# Substitutions in a nanobody designed against ribosomal protein uL22

## The starting design

The starting design was a 114-residue nanobody (VHH) that could not be placed with confidence on its target, large ribosomal subunit protein uL22 from Deltaproteobacteria. Every structure and binding outcome described here was computed, not measured.

Target sequence: MEASATLRNIRISAKKMGPVLKLVRGRSLNQALAQLRFTPRKGAKILQKVMESARANAFEKQIDVDNLKVKTVFVNKGPTMFRIMTRQRGMAHRIQKRMSHVTVVLED

Starting nanobody: DVQLQESGGGLVQAGGSLRLSCAASGSTFDIWAMGWWRQAPGKEREFVARISNDGVTVLADSVKGRFTISIDSAENTLALQMNRLKPEDTAVYYCFALGYRVYWGQGTQVTVSS

This is the structural model for those sequences.
């Protein structure tokens, strides 16, 4: 039995998200959540939220949530947002804002 | 720990409405979602609805359009508004909370007569 959750359009680059994902791969859900709660990174809070959503989805399917482990976790590059910053004599300048989609799959 | 106290169950005619409440007390800071399950006699439990601490709600397909879940953060009280009730909604309704562990209420009987 599997349960998954995805958060889309998160304001973090896939590059910054990757190292956080490594903290939870192959771990039980409870170990992963405990570690994320004490990891002071933006990506850790994001991943915690996705994992909690996946746990709730598992609970709805009547899966025993106390025995879940992280089967798969990955990040995909989302759309790149651009902000226009006008400088000197109306010259337009773009600032890139990268976004990501984070997916967690839990299994019993 | 967390204690959940349900109220608002009872007997109602088909087509009627009921509002269930679930008061949470104790160490509630760890809770990130609350909701309702139900169990009819001789049947497996089934999910009814949940609401997360960010306000996102999920309802089972069987109750979408008829039930609404909400939380009163001032009263720390979960509510389930049940409209257009059907005999098949007859069950014991259990409040649950998802935190460090799963917490359950004692259940409240809802009976819908035809």
């Amino acid at each position: 039995m599997e349960a998954s959750a995805t958060l889309r359009n998160i304001r973090i680059s896939a590059k910054k998200m990757g190292p956080v994902l490594k903290l939870v791969r192959g771990r039980s859900l409870n170990q992963a959540l405990a570690q994320l709660r004490f990891t002071p990174r933006k990506g850790a809070k994001i991943l915690q939220k996705v994992m909690e959503s996946a746990r709730a989805n598992a609970f709805e399917k009547q899966i025993d949530v106390d025995n879940l482990k992280v089967k798969t976790v990955f990040v995909n590059k989302g759309p790149t947002m651009f902000r226009i910053m006008t400088r000197q004599r109306g010259m337009a300048h773009r600032i890139q804002k990268r976004m990501s989609h984070v997916t967690v799959v839990l299994e019993d | 720990d967390v204690q959940l106290q349900e109220s608002g169950g009872g007997l109602v005619q088909a087509g009627g409405s009921l509002r269930l409440s679930c008061a949470a007390s104790g160490s509630t800071f760890d809770i990130w979602a609350m909701g309702w399950w139900r169990q009819a006699p001789g049947k497996e439990r089934e999910f009814v609805a949940r609401i997360s601490n960010d306000g996102v709600t999920v309802l089972a397909d069987s109750v979408k359009g008829r039930f609404t879940i909400s939380i009163d953060s001032a009263e720390n009280t979960l509510a389930l508004q049940m409209n257009r009730l059907k005999p098949e909604d007859t069950a014991v309704y259990y409040c649950f909370a998802l935190g460090y562990r799963v917490y359950w209420g004692q259940g409240t009987q809802v009976t819908v007569s035809s």

Numbering is sequential along each chain rather than by an antibody scheme. Each variant was made from, and compared with, the template, meaning the best design up to that point. All substitutions were in the nanobody's binding loops (CDRs).

## CDR3 and CDR2

L98I+G99L branched one CDR3 side chain closer to the backbone and gave the neighboring glycine a bulky one. Neither original residue had a dependable partner on the target. The pair was predicted to impair binding, and the orientation stayed uncertain, so contacts could not explain the result.

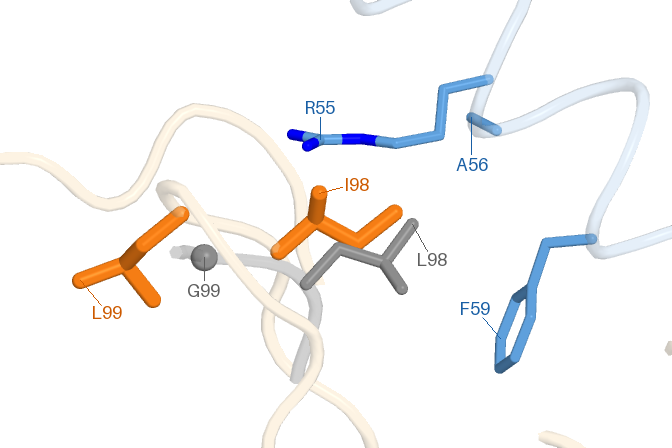
L98I+G99L near target Arg55, Ala56 and Phe59, with old side chains in gray, new ones in orange and target residues in blue. Each close-up shows one of several predicted models, with close polar atoms joined by dashes; the text goes by what most predictions agree on, which may be fewer bonds.

R50Y exchanged a positively charged CDR2 residue, also without established contacts, for a neutral aromatic one. It was predicted to be deleterious and produced no reliable complex.

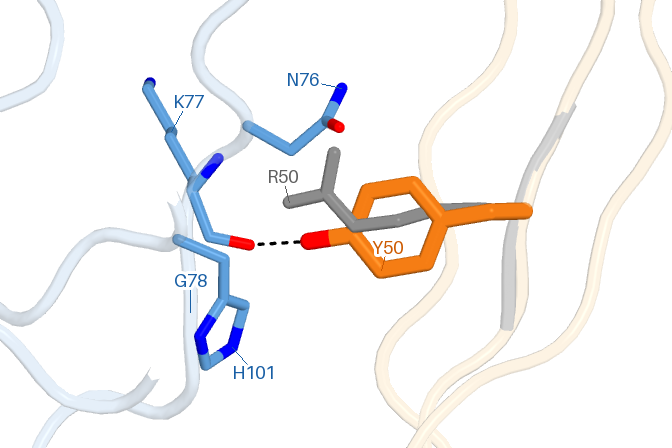
R50Y with target Asn76, Lys77, Gly78 and His101, the template laid onto the variant's pose.

F96A+G99D removed a ring from CDR3 and added a negative charge, at two positions with no known partners. Predicted binding diminished. The placement remained unresolved, and the two effects could not be separated.

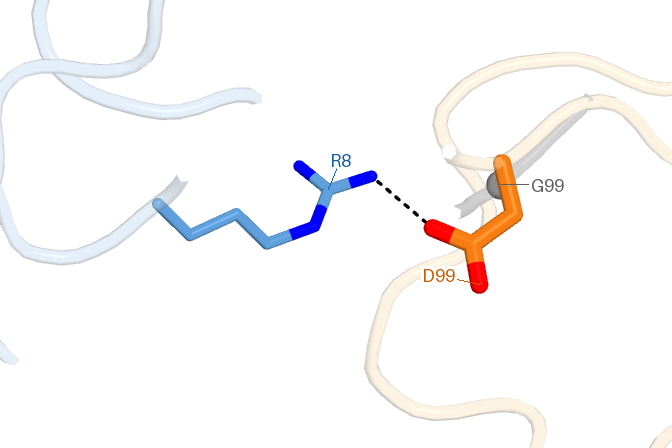
G99D with target Arg8, the template laid onto the variant's pose.

F96I changed the same ring alone, keeping a hydrophobic side chain. This too was predicted to impair binding, with no trustworthy interface to show why.

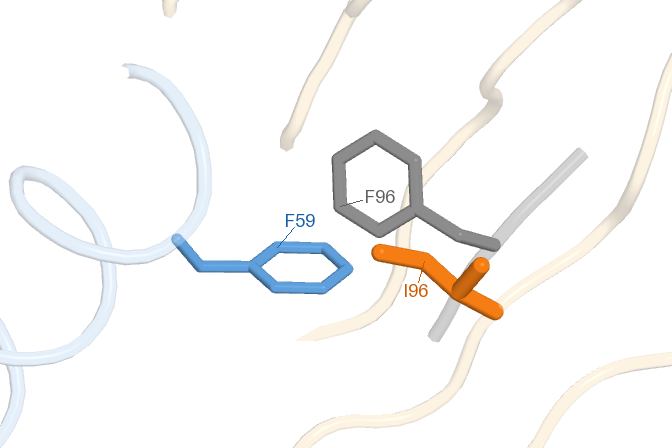
F96I with target Phe59.

V102E put a carboxylate in place of a small hydrophobic CDR3 residue whose contacts were undefined. The substitution was predicted to be deleterious and did not settle the nanobody on the target.

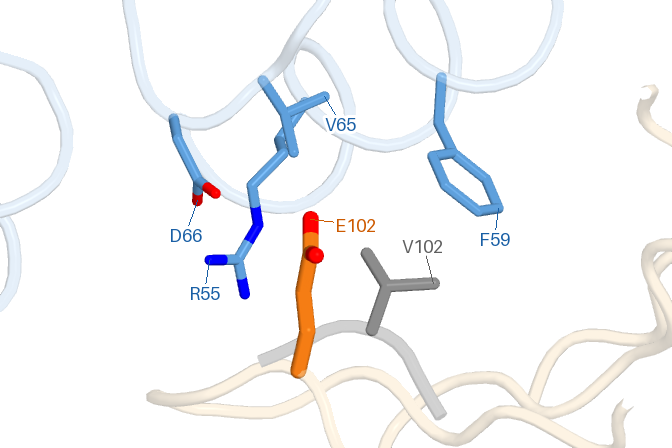
V102E with target Arg55, Phe59, Val65 and Asp66.

L98D introduced a short acidic side chain at Leu98, which still had no assignable partner. It was predicted to diminish binding, and the complex remained ill defined.

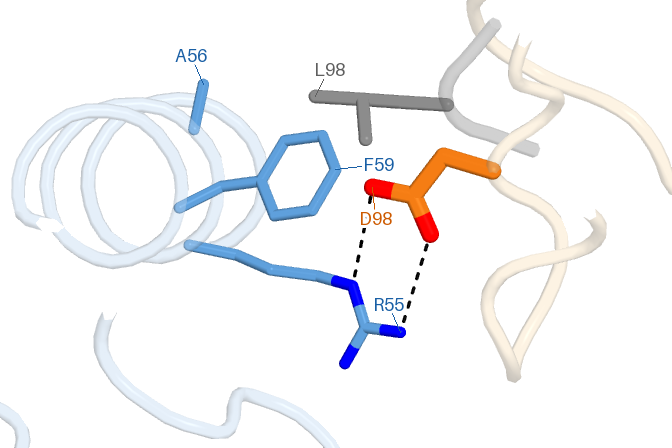
L98D with target Arg55, Ala56 and Phe59.

L98M kept that position nonpolar but made it unbranched and more flexible. Binding was predicted to be impaired, again without a credible arrangement of the two chains.

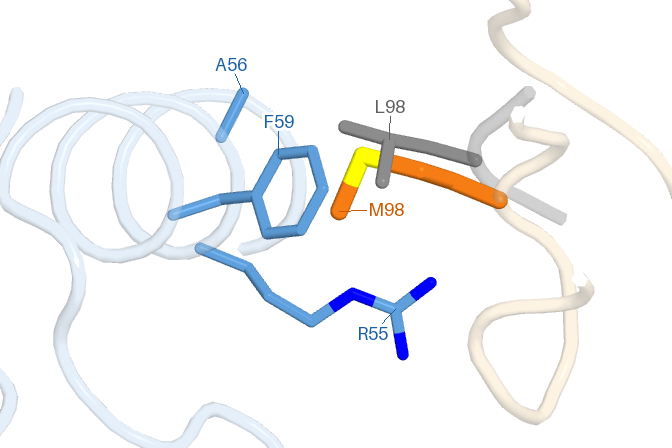
L98M with target Arg55, Ala56 and Phe59.

V102I lengthened the valine by one carbon. This conservative substitution was predicted to be deleterious, for reasons the uncertain structure did not reveal.

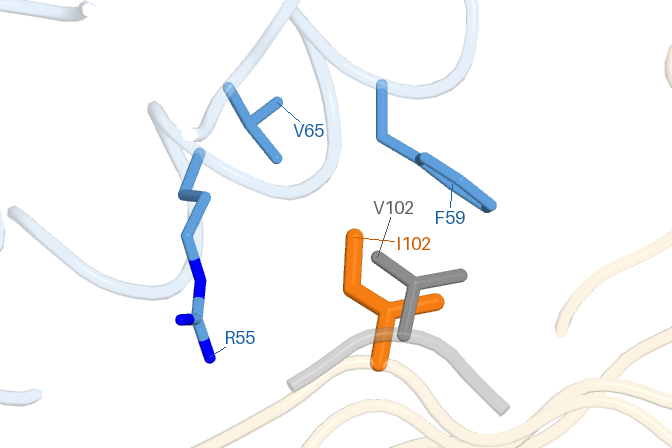
V102I with target Arg55, Phe59 and Val65.

V102S made the same position smaller and polar. It was predicted to diminish binding and yielded no interpretable contacts.

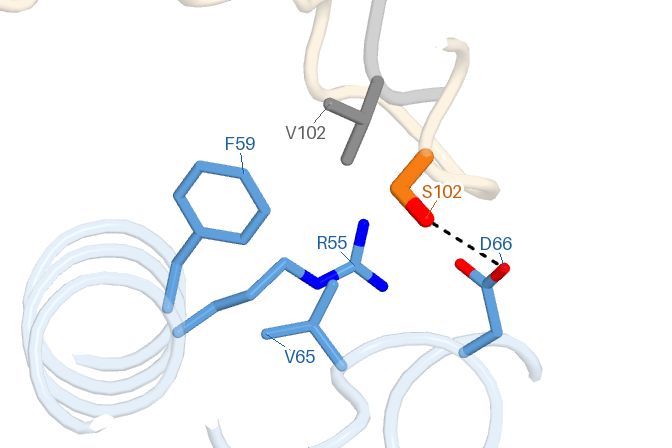
V102S with target Arg55, Phe59, Val65 and Asp66.

L98K replaced the leucine with a long, positively charged side chain. It was predicted to impair binding, and the orientation was still in doubt. The starting design therefore remained the template.

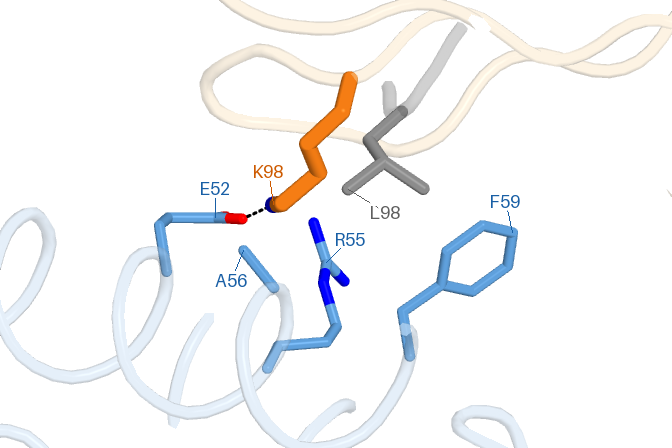
L98K with target Glu52, Arg55, Ala56 and Phe59.

## CDR1 and CDR3

A33H replaced a CDR1 methyl group that had no defined contacts with an imidazole ring. It was predicted to boost binding greatly and became the template. The nanobody now sat in a well-defined position against a target helix, where His33 lay against Glu52 and Ala56 and formed a hydrogen bond to the Glu52 backbone. The ring probably reached surface that alanine was too short to cover, while being polar enough to suit a neighboring glutamate.

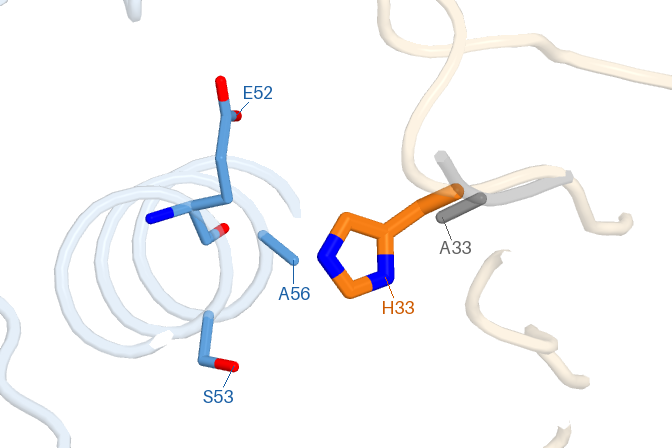
A33H with target Glu52, Ser53 and Ala56.

L98N placed an amide in CDR3 where the template's Leu98 rested on target Ala56 and Phe59. It was predicted to be strongly deleterious, and the nanobody lost its defined placement. Those two target residues form a nonpolar patch, which asparagine would probably cover poorly. Since isoleucine and methionine had not helped earlier, leucine's shape may also matter, although those variants lacked a reliable structure.

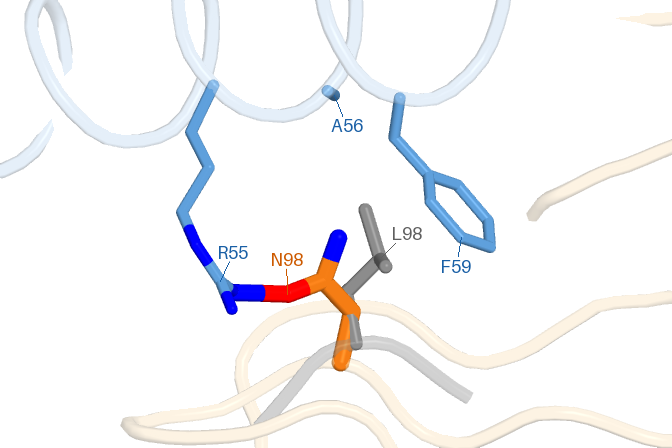
L98N with target Arg55, Ala56 and Phe59.

G99Y+V102I enlarged two CDR3 residues. Gly99 had hydrogen-bonded through its backbone to target Arg55, and Val102 had contacted Phe59. Together the substitutions were predicted to impair binding. Tyr99 kept the backbone bond, and Ile102 reached Val65 as well as Phe59. However, the nanobody's Asp30 lost a salt bridge to target Arg37, and His33 lost its bond to Glu52. The added bulk may have shifted the nanobody, but neither substitution could be singled out.

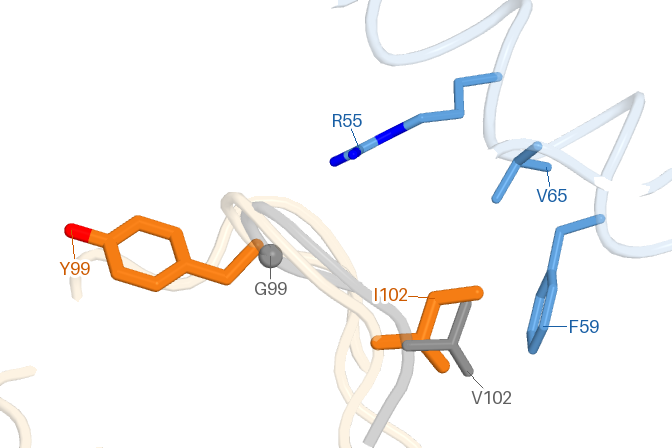
G99Y+V102I with target Arg55, Phe59 and Val65.

W32Y reduced the size of a CDR1 aromatic residue that had lain across target Gln48, Lys49 and Glu52. It was predicted to improve binding and was carried forward. Tyr32 still touched Gln48 and Glu52 and added a hydrogen bond to Gln48. A smaller side chain with a hydroxyl group probably suited this polar surface better. His33 lost its bond to the Glu52 backbone here too, suggesting that this bond was dispensable.

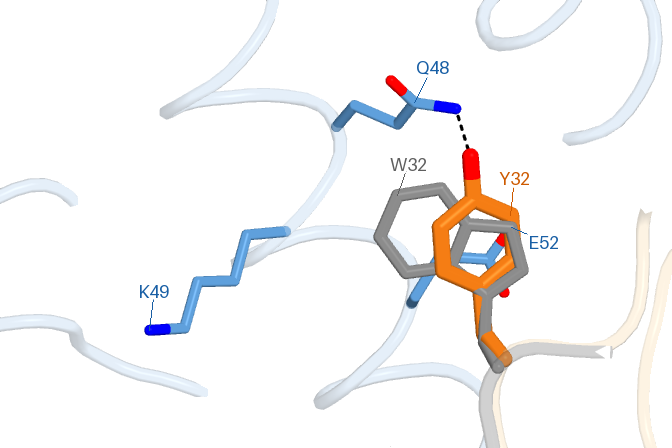
W32Y with target Gln48, Lys49 and Glu52.

## Positions in all three loops

R50K+Y100R altered CDR2 and CDR3 together. Arg50 had contacted target Ala56, hydrogen-bonded to Asn57 and formed a salt bridge with Glu60, whereas Tyr100 had only grazed Asn30, Arg55 and Asp66. The variant was predicted to diminish binding sharply. Lys50 preserved all three interactions, but Arg100 came close to target Arg37. Repulsion between these positive charges was a plausible cause, although neither substitution was tested alone.

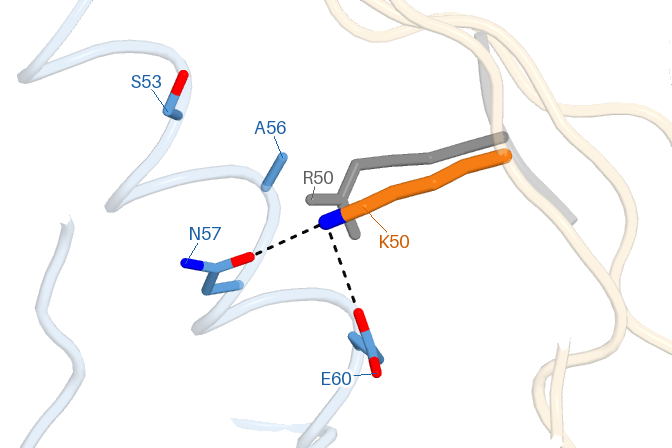
R50K with target Ser53, Ala56, Asn57 and Glu60.

Y32S+Y100N replaced two tyrosines with small polar residues. Tyr32 had engaged target Gln48 and Glu52, while Tyr100 sat loosely at the edge of the interface. The pair was predicted to be highly beneficial and became the template. Ser32 contacted Glu52 and formed a hydrogen bond to Arg55. Asn100 settled against target Asn30 and bonded to it through its own backbone. Arg50 gained a hydrogen bond to the Ala56 backbone, while the nanobody's Asp30 lost its salt bridge to Arg37. The smaller residues may have let the loops seat more closely, but the gain could be credited only to the pair.

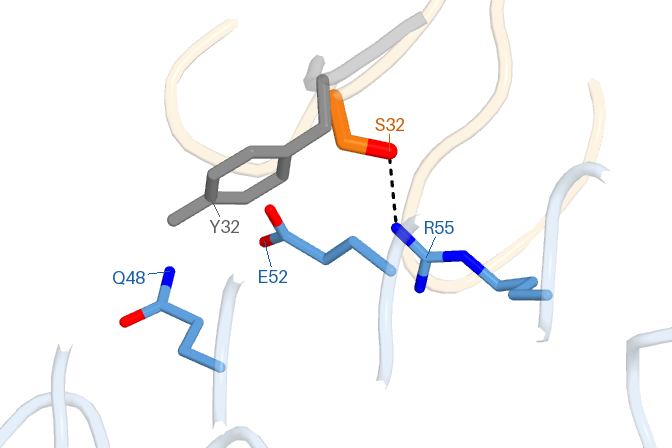
Y32S with target Gln48, Glu52 and Arg55.

S32N+F96Y slightly enlarged Ser32, the partner of target Glu52 and Arg55, and added a hydroxyl to Phe96, which lay against target Phe59. This combination was predicted to impair binding. Asn32 and Tyr96 still touched Glu52 and Phe59, respectively, but three hydrogen bonds disappeared: position 32 to Arg55, Arg50 to the Ala56 backbone, and the Asn100 backbone to Asn30. Their loss probably reflected a poorer fit, to which either substitution could have contributed.

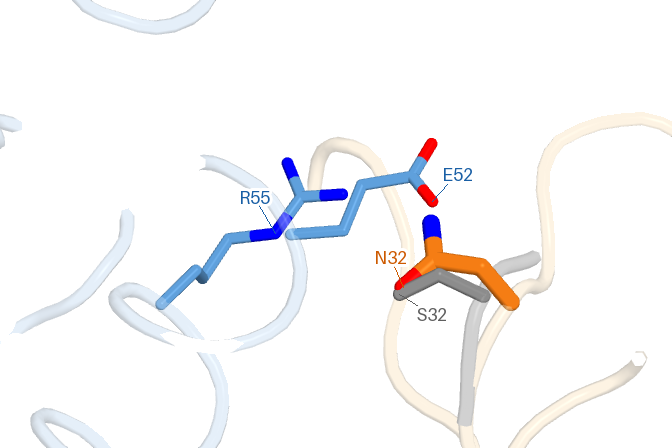
S32N with target Glu52 and Arg55.

N100F returned an aromatic ring to the CDR3 position that contacted and hydrogen-bonded to target Asn30. It was predicted to be neutral, and the template kept Asn100. Phe100 retained both interactions and also touched Leu33 and Arg37, with no net benefit. Because the hydrogen bond came from the nanobody's backbone, it apparently did not require the asparagine side chain.

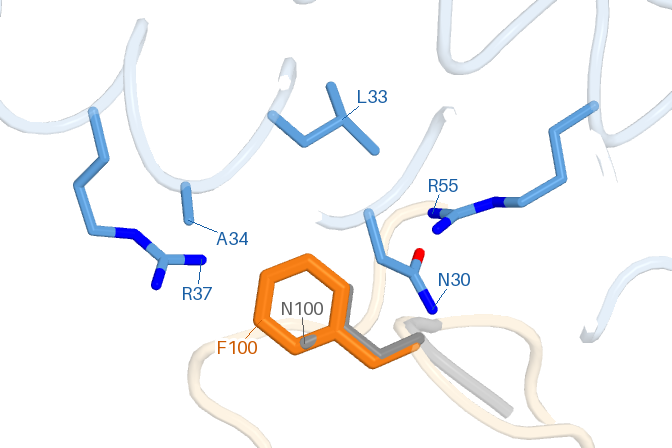
N100F with target Asn30, Leu33, Ala34, Arg37 and Arg55.

F29W+L98P enlarged a CDR1 ring that had rested on target Arg37 and put proline in place of Leu98, which had covered Arg55, Ala56 and Phe59. Binding was predicted to be severely impaired, and the complex could no longer be modelled reliably. Proline would remove much of the leucine's nonpolar contact and constrain the loop backbone. That reading agreed with L98N, although Trp29 may also have contributed.

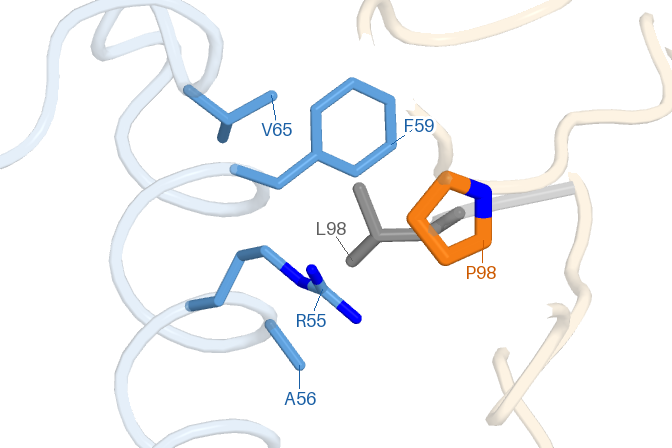
L98P with target Arg55, Ala56, Phe59 and Val65, the variant laid onto the template's pose.

## The final design and the target's preferences

The best design was the Y32S+Y100N variant, which differed from the start by W32S+A33H+Y100N. It had a confidently modelled interface and was predicted to bind far better than the starting nanobody.

Final nanobody: DVQLQESGGGLVQAGGSLRLSCAASGSTFDISHMGWWRQAPGKEREFVARISNDGVTVLADSVKGRFTISIDSAENTLALQMNRLKPEDTAVYYCFALGNRVYWGQGTQVTVSS

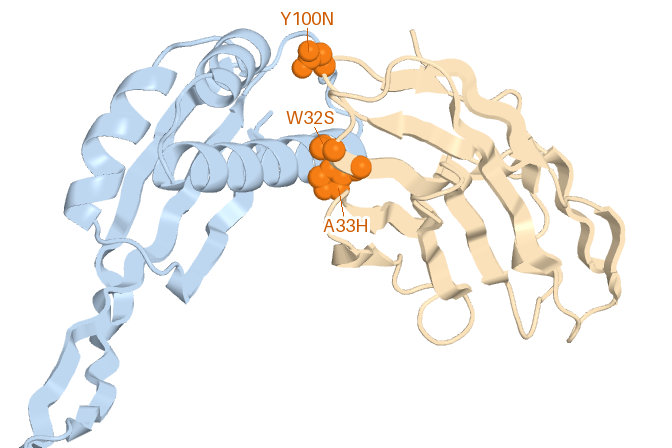
The final complex, with the target in pale blue, the nanobody in pale orange and the side chains that differ from the start as orange spheres.

The predictions favored a binder that covered the target helix from Lys49 to Glu60, with nonpolar side chains gathered around Ala56 and Phe59. Target Phe59 was met by the nanobody's Phe96, Leu98 and Val102 and by framework Trp37 and Trp104. Leucine was preferred to every alternative tried at position 98. Histidine at position 33, against Glu52 and Ala56, was the single substitution that established a defined complex.

Around this core, the models favored complementary polar groups. The nanobody's Arg50 paired with target Glu60 and bonded to Asn57 and the Ala56 backbone, while Asp54 paired with Lys49. Target Arg55 was engaged by a small hydroxyl side chain at position 32 and by the backbone of Gly99. At the margins, the nanobody's Phe29 lay against Arg37 and framework Phe47 against Glu60, and position 100 accepted either asparagine or phenylalanine beside Asn30.

The predictions argued against a polar residue at position 98 and against tryptophan at position 32. Less certainly, since these were tested only in pairs, they disfavored proline at 98, added bulk at 99 and a positive charge at 100 near target Arg37. Extra contacts alone did not ensure better predicted binding.